# A helical minibinder against a TerD domain-containing protein

The binder covered a patch of a TerD domain-containing protein where strands and a neighbouring helix present nonpolar side chains, bordered by loops rich in aspartate. All structures and outcomes here were computed rather than measured, so the effects are plausible but untested predictions.

Target sequence: MNGLSKGIHKVEIALRWDPNPAGQPPVDLDIVAATYPAGDPYGDPSYVVHFDSRSPDGTIYLDRDSRDGKGFGFDEVMTLELNRLDARYGRVVAGVVIQQRSVRRTFADVPRPGLRIREGYTELAQDDFAGVLGATAASVAEFVRDAAGVWEFRGGVLGFDGDPATFTGSMGALRRP

Starting binder, 73 residues: QREPFSEEELEAMRAILEMIREILERNAGSTSEESEERNRILYQLLFVLSWRYKSEKREYEERQEEREEEEQR

The binder's second helix made most of the starting interface. Its Y43, L46, F47, V48 and W51 lay against the target, S50 hydrogen-bonded to a loop, and R40, K54, R58 and E59 formed salt bridges. From the first helix, binder R21 reached target D52.

## W to P at position 51

The bottom line on W to P at position 51 was poorer predicted binding than the starting design. Binder W51 had rested against target F51, V97, I98, Q99, Q100 and P164, with a hydrogen bond to D30 and a backbone hydrogen bond to Q99. The mutant could not be placed reliably. Proline removes the large ring and lacks the amide hydrogen a helix needs, so it probably disturbed both packing and helix shape. The starting design remained the current lead.

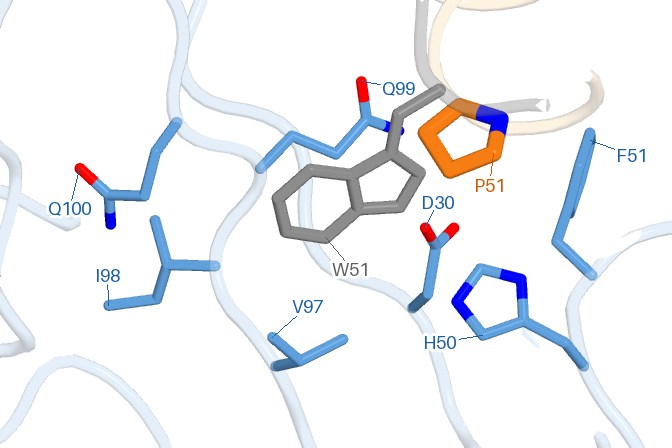
W to P at position 51, with the old side chain in gray, the new one in orange, and target residues including D30, F51, V97 and Q99 in blue. The close-ups each come from a single predicted structure, whose polar contacts are dashed; the text follows the consensus of the predictions, so the two can differ.

## S to N at position 50

Relative to the current lead, S to N at position 50 weakened the modelled association and was dropped. Binder S50 had sat against target F51 and D52, hydrogen-bonding to the latter. Asparagine can also donate hydrogen bonds, but the mutant had no dependable pose, perhaps because the larger side chain did not fit.

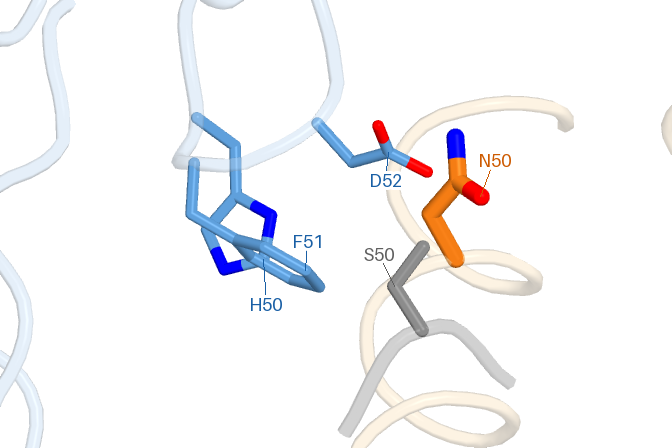
S to N at position 50, beside target H50, F51 and D52.

## K to V at position 54

K to V at position 54 gave a loss in predicted affinity and was not kept. Binder K54 had touched target F51 and formed salt bridges with D28, D30 and D65. The mutant's placement was uncertain, but short, uncharged valine presumably left that acidic cluster without a partner.

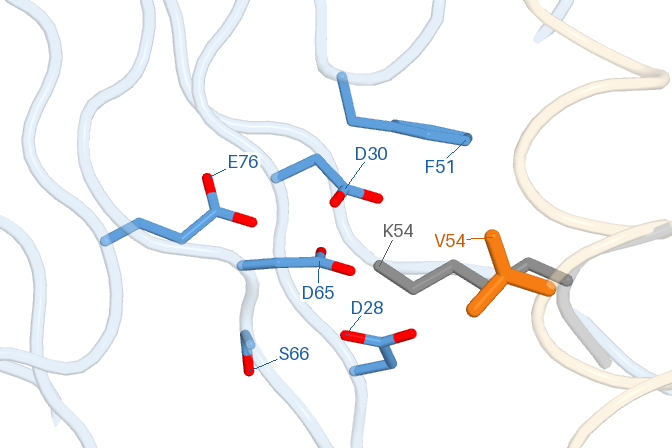
K to V at position 54, laid onto the earlier design's pose near target D28, D30, F51 and D65.

## S to T at position 50

With S to T at position 50, computed affinity came out behind the current lead, so serine stayed. No trustworthy pose emerged. Threonine retains a hydroxyl like the one that bonded to target D52, which suggests that its extra methyl group was the difficulty.

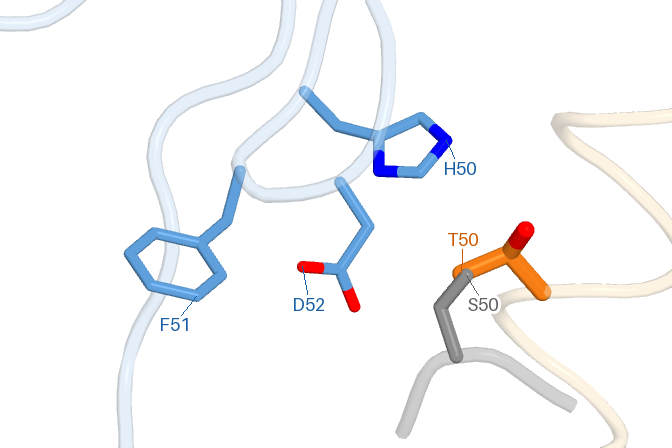
S to T at position 50, with target H50, F51 and D52.

## S to V at position 50

S to V at position 50 probably impaired binding, according to the prediction, and was discarded. Again the complex was poorly defined. Valine is branched like threonine and has no hydroxyl to offer target D52. Asparagine, threonine and valine are all larger than serine, so limited room was a plausible common cause.

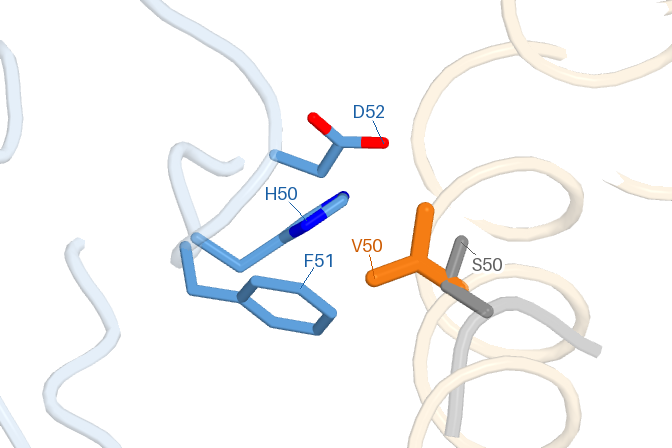
V in place of S at position 50, near target H50, F51 and D52.

## L to Y at position 46 and S to K at position 50

With L to Y at position 46 and S to K at position 50, the binder was expected to bind worse. Binder L46 had leaned on target H50 and S53, one helical turn from binder S50. Lysine might in principle pair with target D52, but no reliable pose supported this. Both mutations added bulk, and their effects could not be separated. Neither was kept.

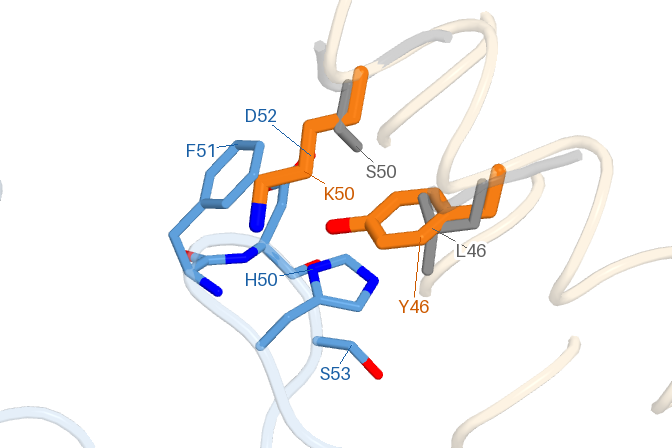
L to Y at position 46 and S to K at position 50, laid onto the earlier design's pose beside target H50, F51, D52 and S53.

## R to K at position 21 and E to D at position 59

The verdict on R to K at position 21 with E to D at position 59 was improved predicted binding. Both mutations preserved charge and partner: binder K21 still packed and paired with target D52, and binder D59 still paired with target R101. Binder R14 also gained a salt bridge to D52. The shorter side chains may have suited the spacing better, though neither could be credited alone. This mutant became the current lead.

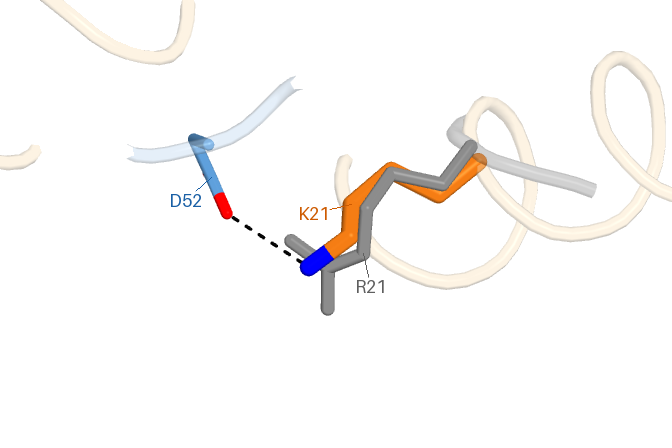
R to K at position 21, beside target D52.

## R to S at position 40

Compared with the current lead, R to S at position 40 greatly strengthened the predicted association. In that lead, binder R40, early in the second helix, merely rested against target D44, without its original salt bridge. Serine instead hydrogen-bonded to the backbone of target P45. Exchanging a flexible, unpaired charge for a short polar contact may have helped, although one bond hardly explains so large a gain. S40 was carried forward with K21 and D59.

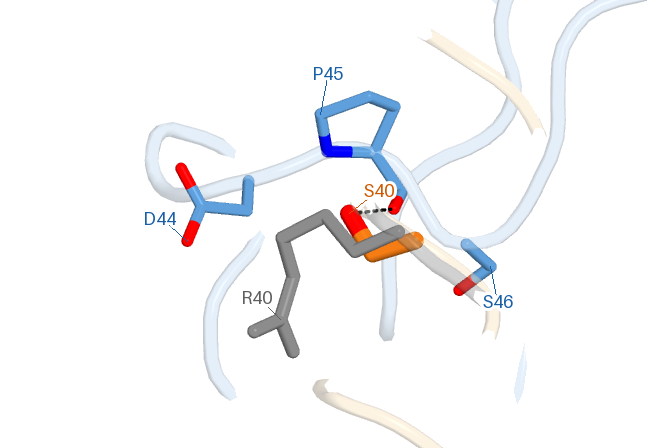
R to S at position 40, with target D44, P45 and S46.

## L to K at position 17 and S to W at position 40

L to K at position 17 with S to W at position 40 left predicted affinity about level. In the first helix, binder L17 had only grazed target D52; K17 formed a salt bridge with it, while the bridge from binder R14 disappeared. Binder W40 gave up serine's hydrogen bond but spread across target D44, P45, V48 and G169. Gains and losses may have cancelled, and position 40 evidently had room for a large ring. The current lead was unchanged.

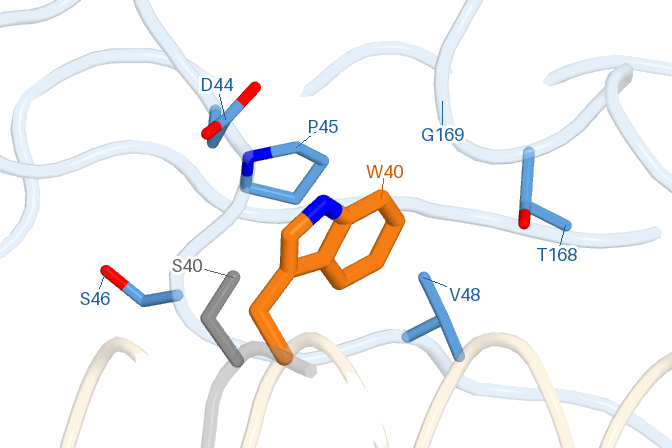
S to W at position 40, near target D44, P45, V48 and G169.

## K to N at position 54

The computed affinity for K to N at position 54 fell behind that of the current lead. Asparagine still touched target F51 and hydrogen-bonded to Q99, but the salt bridges to D28, D30 and D65 were gone. Binder R14 also lost its bridge to target D52, and binder W51 its backbone hydrogen bond to target Q99. As with valine, the missing positive charge was a likely cause, and lysine stayed.

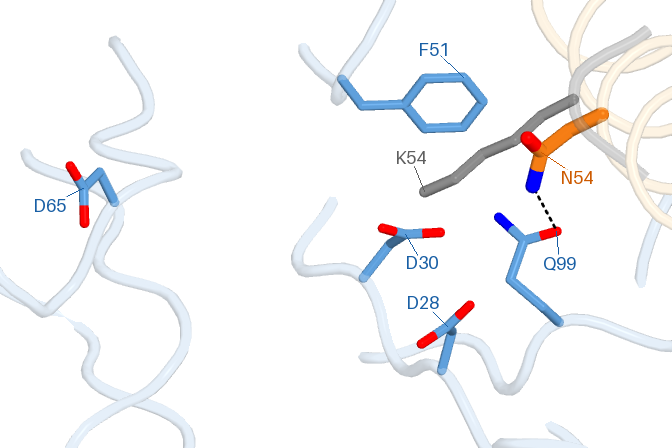
K to N at position 54, with target D28, D30, F51, D65 and Q99.

## V to E at position 48 and E to Y at position 61

V to E at position 48 with E to Y at position 61 was predicted to impair binding severely. Binder V48 had lightly brushed target P164 and A165, whereas E48 pressed against A165, bringing a charge to a nonpolar spot. Farther along the helix, binder E61 had paired with target R67, while Y61 found no lasting contact. The bridge from binder R14 to target D52 was also lost. Either mutation could have been costly, and both were dropped.

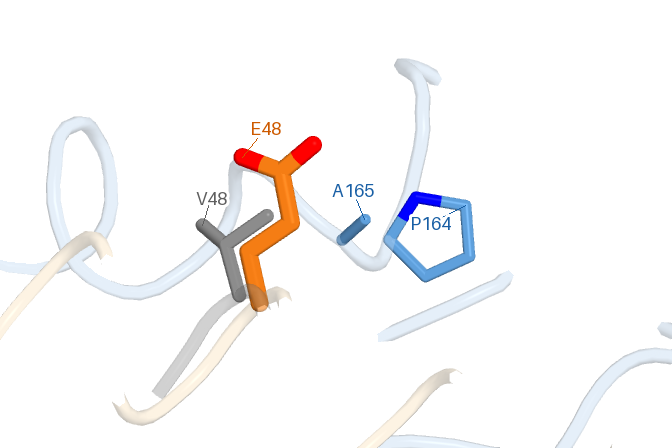
V to E at position 48, beside target P164 and A165.

## F to D at position 47

With F to D at position 47, the binder was expected to bind far worse. Binder F47 had nestled among target V32, V48, H50 and F167 in the middle of the interface, and the mutant had no credible placement. Aspartate probably failed to fill that space, and burying its charge would be costly. Phenylalanine was retained.

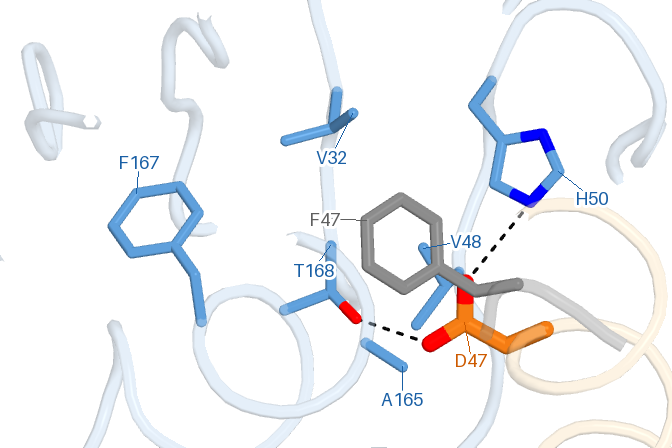
F to D at position 47, among target V32, V48, H50 and F167.

## Q to D at position 44 and K to R at position 54

The net result of Q to D at position 44 with K to R at position 54 was much poorer predicted binding. Binder D44 kept glutamine's hydrogen bond to target T168 and added one to the G169 backbone, but no longer touched P45. Binder R54 bonded to target Q99, yet kept only the D30 salt bridge and approached the like charge of target R64.

Elsewhere, binder S40 lost its bond to target P45, and binder R58 and E62 lost contact with target R101, although binder S55 gained a hydrogen bond to it. Arginine may have fitted the acidic cluster less well than lysine, but neither mutation was tested alone. Neither was kept.

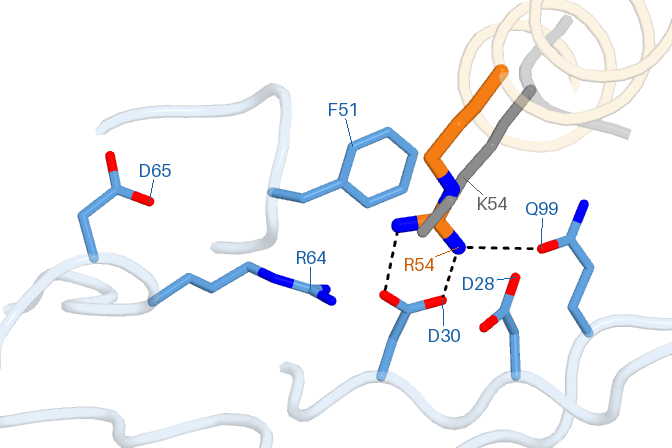
K to R at position 54, with target D28, D30, R64, D65 and Q99.

## W to F at position 51

Against the current lead, W to F at position 51 strengthened the modelled association. Binder W51 had contacted target V97, Q99 and P164. Phenylalanine kept those neighbours and added I98 and A165, although the backbone hydrogen bond to Q99 went, as did a bridge from binder R58 to target D28. The smaller ring probably settled better into this largely nonpolar site while, unlike proline, preserving the helix. This mutant became the current lead.

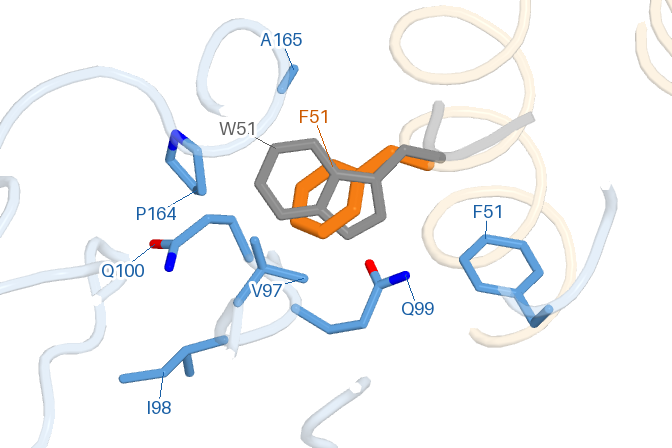
W to F at binder position 51, among target V97, I98, Q99, P164 and A165.

## Q to I at position 44

Q to I at position 44 gave roughly equal predicted affinity and was not adopted. Binder Q44 had lain against target P45, whereas isoleucine only skimmed A165 and T168. Binder Y43 gained contact with target S46, and binder F47 and V48 with target P164. Meanwhile F47 lost target V97 and T168, and binder R58 lost target R101. Packing appeared to shift without net benefit.

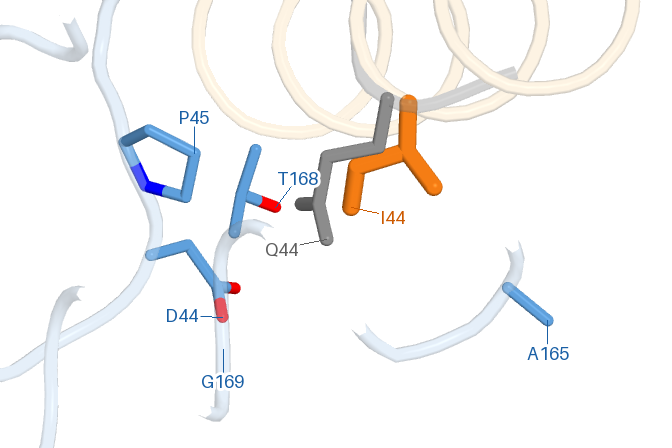
Q to I at position 44, near target P45, A165 and T168.

## The resulting design

The best design carried R to K at position 21, R to S at position 40, W to F at position 51 and E to D at position 59. It was predicted to bind far better than the start, with a confidently modelled interface.

Final sequence: QREPFSEEELEAMRAILEMIKEILERNAGSTSEESEERNSILYQLLFVLSFRYKSEKRDYEERQEEREEEEQR

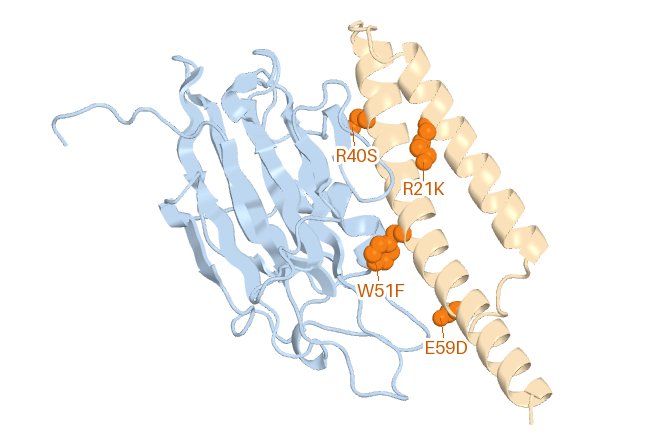
The whole final complex, with the target in pale blue, the binder in pale orange and the side chains that differ from the start as orange spheres.

## What this target wants from a binder

The predictions favored a helix with a nonpolar centre: phenylalanine at binder position 47 against target V32, H50 and V97, and another at binder position 51 between the target's V97 strand and P164 helix. Beside these, they favored a small serine at position 50 bonding to target D52, and lysine at position 54 facing target D28 and D30.

At the edges, they preferred serine to arginine at binder position 40, near the target P45 backbone. Binder K21 and D59, tested only together, suited target D52 and R101 respectively. Isoleucine was tolerated at position 44, as was tryptophan at 40 alongside lysine at 17.

On the binder, the predictions argued against proline at 51, aspartate at 47, larger residues at 50 and neutral ones at 54. Glutamate at 48 with tyrosine at 61, and aspartate at 44 with arginine at 54, were strongly disfavored as pairs, with each mutation's share unresolved.